User: This site poses a mixed chemical problem. A greasy, partly aromatic helix surface lies beside loops carrying both acidic and basic side chains, so a binder must cover oily ground without stranding its charges. The target is the Roadblock/LAMTOR2 domain-containing protein from Simonsiella muelleri, possibly one domain of it. The binder is an antibody Fv, and I number each chain sequentially.

Target: MSRFPKAIDILSQIQELEGAIIFNFSTKEILGKITREIDLTAVVDILSTTVKHHQNLICELELLDMIEQTLITSNSYYHITYIVPQFDNVAVHAVVSRYTMLPYTIKMLEDAVYSMR

Starting design, VH and VL: VH: EVQLQESGPSLVKPSQTLSLTCSVTGDSITSDAWSWIRKFPGNKLEYMGYIYNDVIIFYHPSLKSRISITRDTSKNQYYLQLNSVTTEDTATYYCASVFLLVWGAGTTVTVSS VL: DIVLTQSPATLSVTPGDSVSLSCRASQSVSNKLHWYQQKSHESPRLLIKYATTLESGIPSRFSGSGSGTDFTLSINSVETEDFGMYFCQQTLRAPVTFGGGTKLEIK

What holds the two together?

Advisor: In the model, VH covers the helix. Tyr50, Tyr52, Ile56 and Phe99 lie over the target's Pro103, Leu102, Ile106, Tyr104 and Lys107, in various combinations. VL handles the loops: its Arg93 forms a salt bridge with the target's Glu16, and its Ala94 pairs backbone to backbone with the target's Tyr99. All of this is computed, the structures and the binding verdicts alike; nothing here is a measurement.

User: Take Tyr50→Arg in CDR-H2 of VH. Tyr50 lies against the target's Met101 and Pro103, and its side chain hydrogen-bonds to the backbone of Leu102. Will arginine let the binder engage the target more strongly?

Advisor: No, the prediction is much weaker engagement, so the working design keeps Tyr50. The model gives no trustworthy placement for the variant, so its new contacts can't be read. A likely reason is that a charged, flexible chain is a poor substitute for an aromatic ring against Met101 and Pro103.

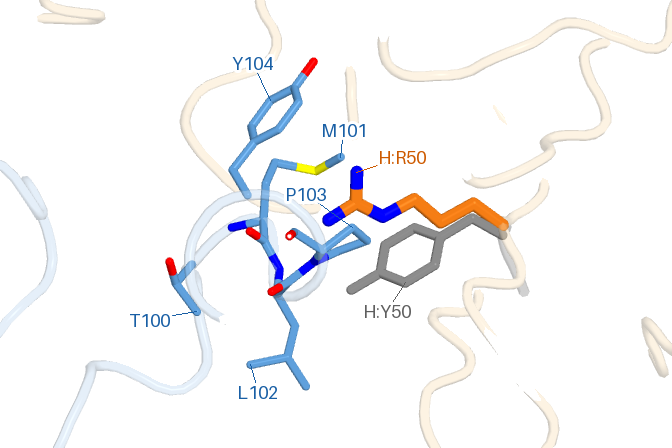
VH Tyr50→Arg laid onto the earlier design's pose, with the old side chain in gray, the new one in orange and target residues Met101, Leu102 and Pro103 among those in blue. Here and below, any dashes link polar atoms that lie close in one sampled model; the description keeps to bonds found in a majority of the models.

User: Now Phe99→Met in CDR-H3 of VH. The phenylalanine touches the target's Pro103, Tyr104 and Lys107. Is binding gained or reduced?

Advisor: Reduced, and by a large margin in the prediction; Phe99 stays. The variant's pose is too uncertain to list contacts. Methionine is also greasy, so oiliness alone doesn't seem to be enough here. The flat aromatic ring probably matters.

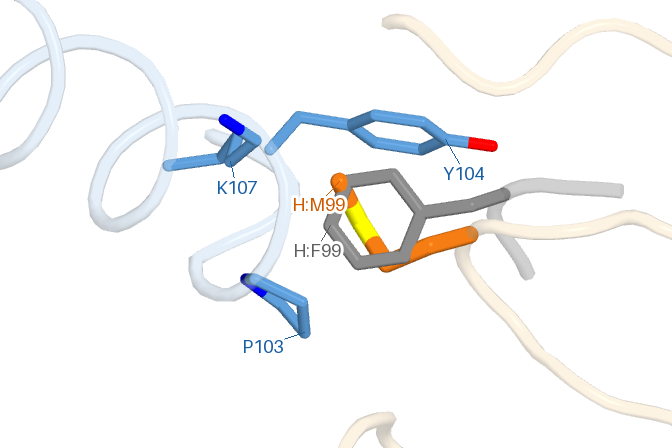
VH Phe99→Met beside target residues Pro103, Tyr104 and Lys107.

User: Over to VL. Leu92 in CDR-L3 rests on the target's Gln15. Imagine a version that differs from the working design only by Leu92→Tyr. How would its affinity compare?

Advisor: Lower affinity than the working design, by prediction, so leucine remains. No reliable arrangement emerges for the tyrosine. Its extra bulk may be hard to fit where a mid-sized leucine sits comfortably.

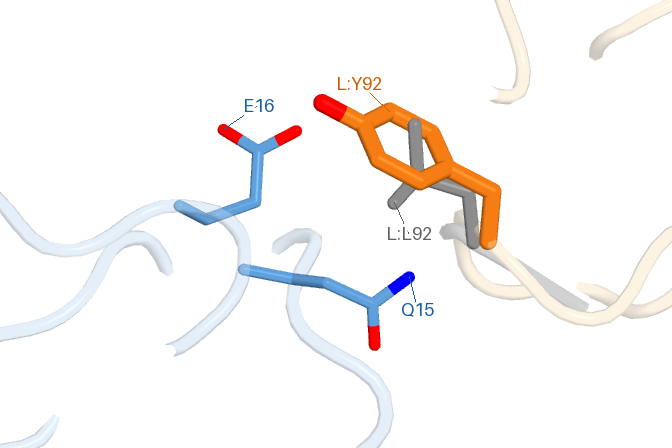
VL Leu92→Tyr beside target residues Gln15 and Glu16.

User: What is the effect of Ala94→Asn, also in CDR-L3 of VL? Ala94 pairs with the target's Tyr99 through backbone atoms on both sides.

Advisor: Predicted affinity decreases, and the mutation is dropped. The model doesn't settle on a dependable pose, so we can't tell whether the backbone pairing survives. One plausible cause is that a larger, polar side chain disturbs a spot suited to a tiny one.

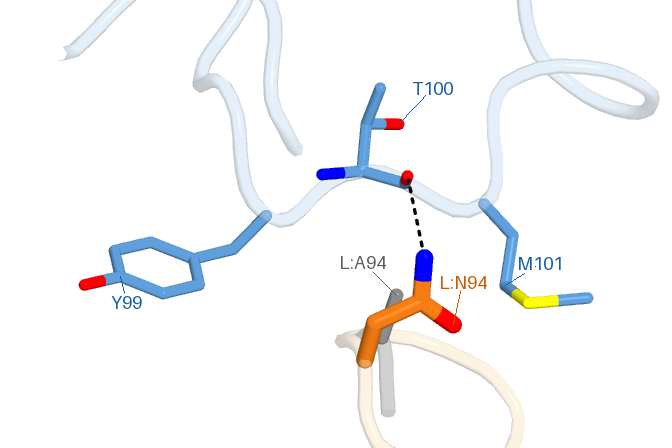
VL Ala94→Asn beside target residues Tyr99, Thr100 and Met101.

User: How does Val98→Thr in CDR-H3 of VH compare with the working design? Val98 touches the target's Tyr104 with its side chain and hydrogen-bonds to it through its own backbone.

Advisor: It is predicted to fall short, so Val98 is kept. The contacts of the new threonine can't be assigned with confidence. Threonine is close to valine in size but more polar, which suggests that this position prefers a purely greasy side chain against Tyr104.

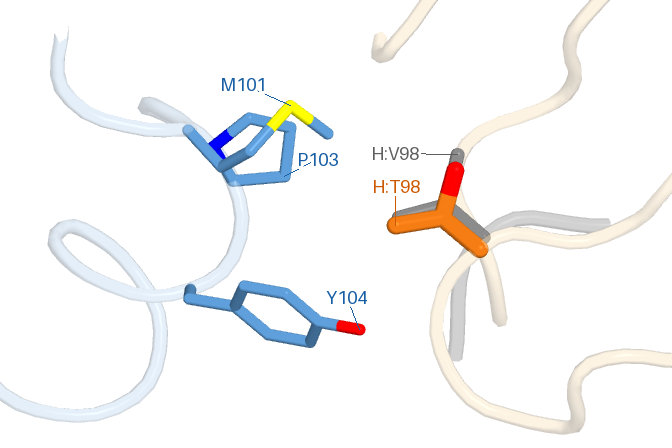
VH Val98→Thr beside target residues Met101, Pro103 and Tyr104.

User: Back to Phe99 of VH, over the target's Pro103, Tyr104 and Lys107. Will Phe99→Gln let the binder hold on more strongly?

Advisor: No, far less strongly, according to the prediction. The working design is unchanged, and the glutamine has no pose worth interpreting. It brings a polar amide and no ring to a surface that the phenylalanine covers with a broad nonpolar face, which probably explains the loss.

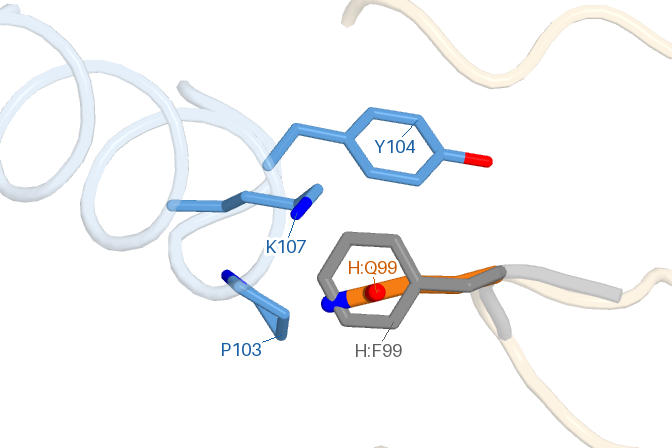
VH Phe99→Gln beside target residues Pro103, Tyr104 and Lys107.

User: The target's Gln15 is polar, so what about a polar partner, Leu92→Asn in VL? Leucine only rests against that glutamine. Is binding gained or reduced?

Advisor: Reduced, in the prediction, and leucine stays. The asparagine isn't placed with any certainty, so no hydrogen bond to Gln15 can be claimed. Asparagine is shorter and more polar, and probably gives up nonpolar contact without a clear return.

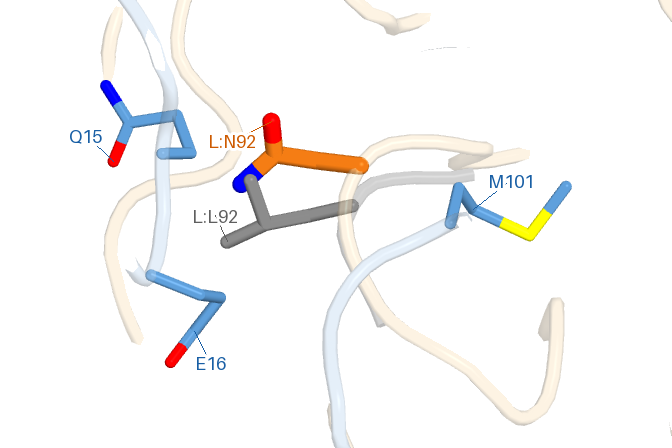
VL Leu92→Asn beside target residues Gln15, Glu16 and Met101.

User: Consider a version that differs from the working design only by Val96→Thr, in CDR-L3 of VL. Val96 touches the target's Met101. How would its affinity compare?

Advisor: Higher, by prediction, so Thr96 enters the working design. Yet the listed contact is the same: threonine still touches Met101. The contacts don't explain the predicted gain. All they show is that a slightly more polar side chain of similar size is tolerated there.

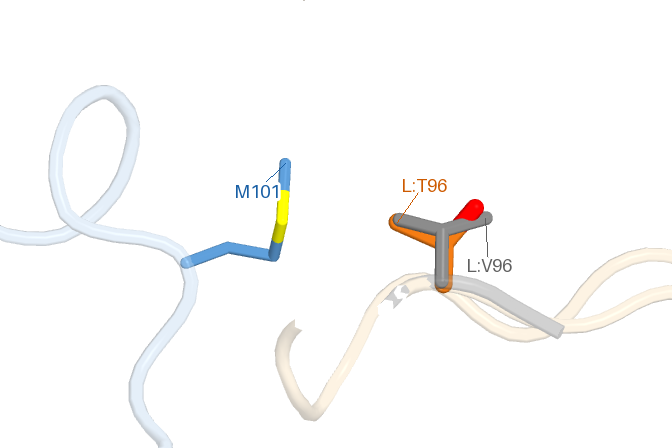
VL Val96→Thr beside target residue Met101.

User: With Thr96 in place, evaluate Val98→Leu in VH. The valine has its side chain on the target's Tyr104 and a backbone hydrogen bond to the same residue.

Advisor: No discernible effect on predicted affinity, so the mutation isn't carried forward. Leucine keeps both interactions with Tyr104 and also reaches Met101 and Pro103. The added nonpolar contact seems to bring no net benefit, a reminder that more contacts needn't mean a better predicted binder.

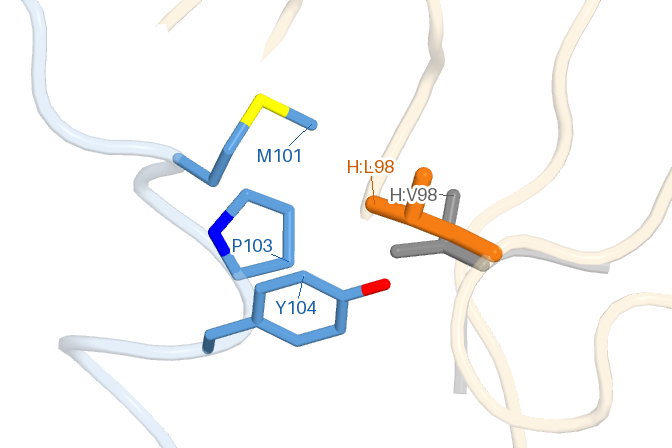
VH Val98→Leu beside target residues Met101, Pro103 and Tyr104.

User: How does Tyr52→Arg in CDR-H2 of VH compare with the working design? Tyr52 lies over the target's Pro103 and Ile106.

Advisor: It falls far short in the prediction, and Tyr52 stays. The model can't place the arginine convincingly. Pro103 and Ile106 are both nonpolar, so they probably offer little to a positive charge that has to give up water.

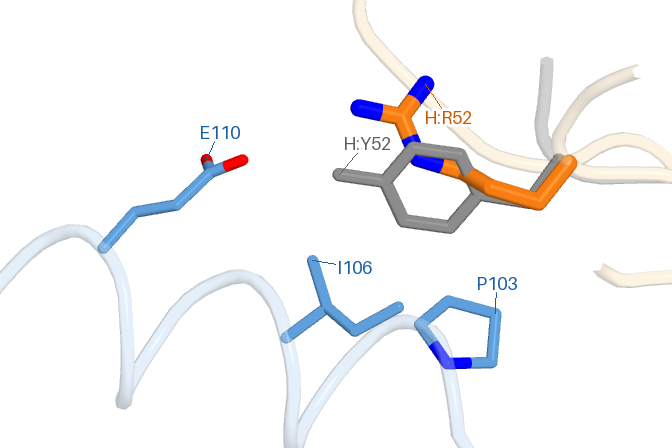
VH Tyr52→Arg laid onto the earlier design's pose, beside target residues Pro103, Ile106 and Glu110.

User: Will Phe99→Lys in VH let the binder engage more strongly? The ring it replaces touches the target's Pro103, Tyr104 and Lys107.

Advisor: No, much less strongly, the prediction says, so phenylalanine remains. Contacts for the new lysine can't be read from so unsure a pose. It removes the ring and brings a positive charge towards the target's own Lys107, and both probably count against it.

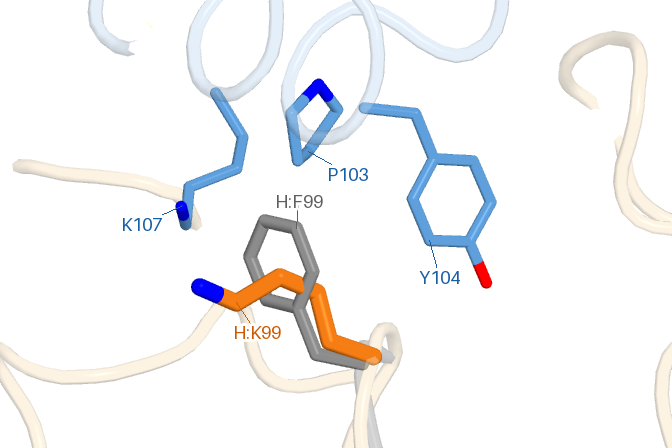
VH Phe99→Lys laid onto the earlier design's pose, beside target residues Pro103, Tyr104 and Lys107.

User: Val98→Met in VH puts a longer, flexible side chain where valine touches the target's Tyr104. Is binding gained or reduced?

Advisor: Neither; it is predicted to be essentially unchanged, and Val98 stays. Methionine keeps the backbone hydrogen bond and the contact with Tyr104, and adds Met101 and Pro103. Meanwhile VH Tyr50 and VL Thr96 both lose their contact with Met101. The new contacts may simply replace old ones.

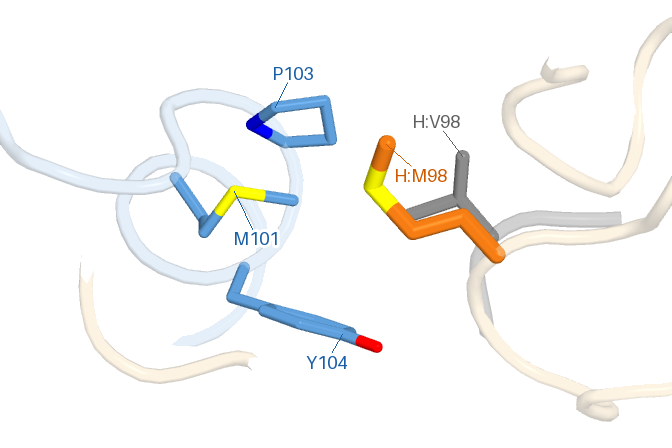
VH Val98→Met beside target residues Met101, Pro103 and Tyr104.

User: Picture the working design with one change, Thr91→Ile in CDR-L3 of VL. The threonine touches the target's Tyr104. How would the affinity compare?

Advisor: Higher affinity, by prediction, and Ile91 joins Thr96 in the working design. The isoleucine touches the same residue, Tyr104. It is larger and fully nonpolar, so it probably covers that aromatic side chain better than threonine does.

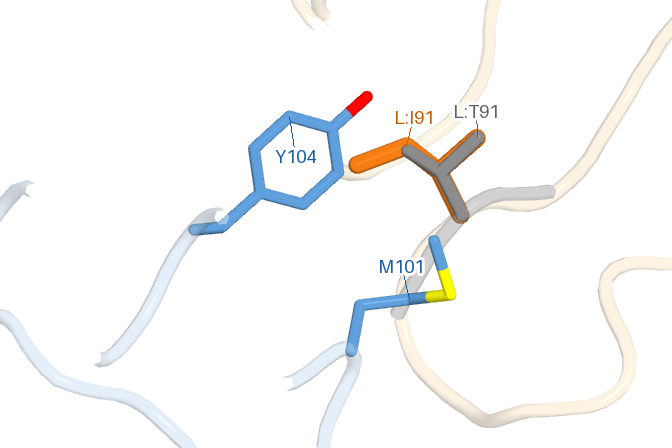
VL Thr91→Ile beside target residues Met101 and Tyr104.

User: What is the effect of Phe99→His in VH? This one keeps a ring over the target's Pro103, Tyr104 and Lys107.

Advisor: Predicted affinity decreases sharply, and Phe99 is retained. Again, the variant has no pose to rely on. Histidine is aromatic but smaller and polar, so a ring by itself is apparently not enough; it probably needs to be large and nonpolar too.

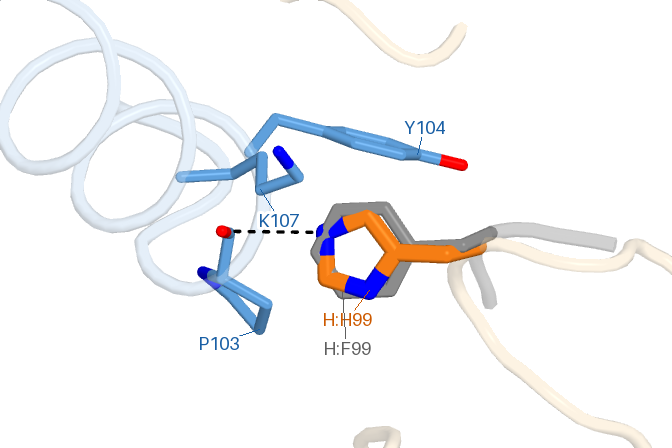
VH Phe99→His beside target residues Pro103, Tyr104 and Lys107.

User: And how does Val98→Ile in VH compare with the working design? Valine's partner is the target's Tyr104, through both side chain and backbone.

Advisor: It matches the working design closely in predicted affinity, so valine is kept. Isoleucine preserves both interactions and adds a touch on Pro103. As one more nonpolar side chain, it seems interchangeable with valine here.

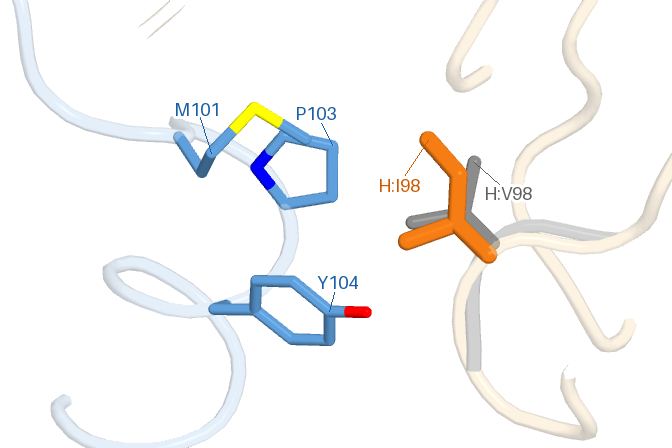
VH Val98→Ile beside target residues Met101, Pro103 and Tyr104.

User: Next, Lys32→Val in CDR-L1 of VL. The lysine sits near the target's Gln15 but makes hardly any contact with it. Will valine strengthen the binder's hold?

Advisor: Yes, more strongly, by prediction, and Val32 is carried forward with Thr96 and Ile91. Valine now rests against Gln15, and the neighbouring Leu92 of VL gains a contact with the target's Glu16. The lysine had no clear charged partner, so a compact nonpolar residue probably makes better use of the spot.

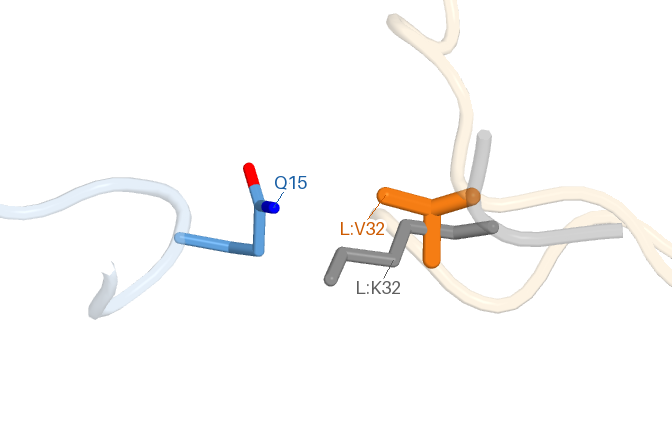
VL Lys32→Val beside target residue Gln15.

User: Tyr52→Phe in VH removes only a hydroxyl from the ring over the target's Pro103 and Ile106. Is binding gained or reduced?

Advisor: Neither; predicted binding is about the same, so Tyr52 stays. Phenylalanine touches the same two residues. The ring seems to do the work, with the hydroxyl adding little.

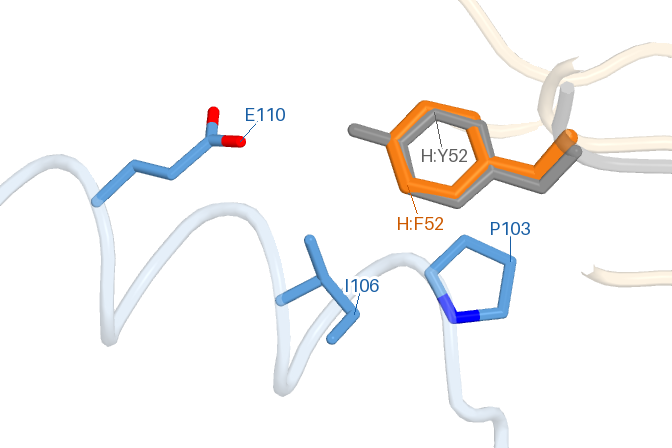
VH Tyr52→Phe beside target residues Pro103, Ile106 and Glu110.

User: Suppose the working design changes only by Ile91→Tyr in VL. The isoleucine touches the target's Tyr104. How would its affinity compare?

Advisor: Lower affinity, by prediction, so Ile91 stays. Tyrosine still touches Tyr104 and gains Met101, so the contact list doesn't account for the loss. Its greater bulk may cost something that the list doesn't show.

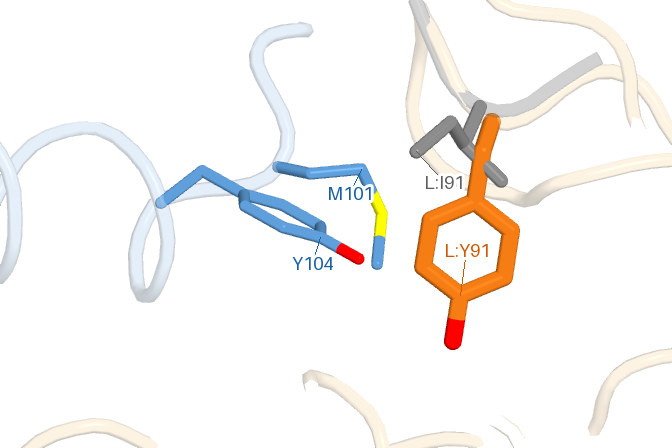
VL Ile91→Tyr beside target residues Met101 and Tyr104.

User: Where does that leave the best design?

Advisor: It is the starting design plus Val96→Thr, Thr91→Ile and Lys32→Val, all in VL. It is predicted to bind far better than the start, though its modelled interface is only moderately confident.

Best design, VH and VL: VH: EVQLQESGPSLVKPSQTLSLTCSVTGDSITSDAWSWIRKFPGNKLEYMGYIYNDVIIFYHPSLKSRISITRDTSKNQYYLQLNSVTTEDTATYYCASVFLLVWGAGTTVTVSS VL: DIVLTQSPATLSVTPGDSVSLSCRASQSVSNVLHWYQQKSHESPRLLIKYATTLESGIPSRFSGSGSGTDFTLSINSVETEDFGMYFCQQILRAPTTFGGGTKLEIK

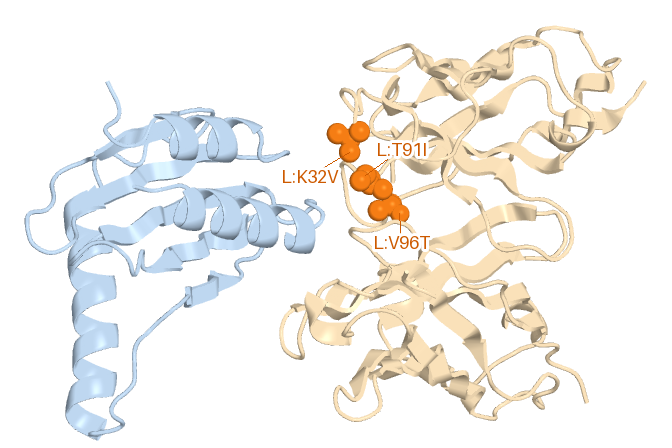
The whole final complex, with the target in pale blue, the binder in pale orange and the side chains that differ from the start as orange spheres.

User: So what does this target want from a binder?

Advisor: The predictions favor a nonpolar, aromatic VH surface over the helix. Position 99 matters most clearly: keep phenylalanine, since methionine, glutamine, lysine and histidine are all predicted to lose heavily. Position 52 wants an aromatic ring, with or without a hydroxyl, and not arginine. Arginine also fares badly at position 50, where tyrosine combines ring contact with a hydrogen bond. Position 98 accepts valine, leucine, isoleucine or methionine about equally, but not threonine.

In VL, the predictions favor isoleucine at 91 over both threonine and tyrosine, and leucine at 92 over tyrosine or asparagine. Valine beats lysine at 32, and threonine beats valine at 96 for reasons the contacts leave open. The gains at 91 and 32 are predicted on top of earlier changes, so their size in another background is uncertain. Alanine at 94 is better left alone than changed to asparagine. Arg93, with its salt bridge to the target's Glu16, looks worth keeping, though no candidate tests it.

Above all, the predictions favor keeping charge and extra polarity off the greasy helix surface. They also warn against assuming that a bigger side chain or a longer contact list brings stronger predicted binding.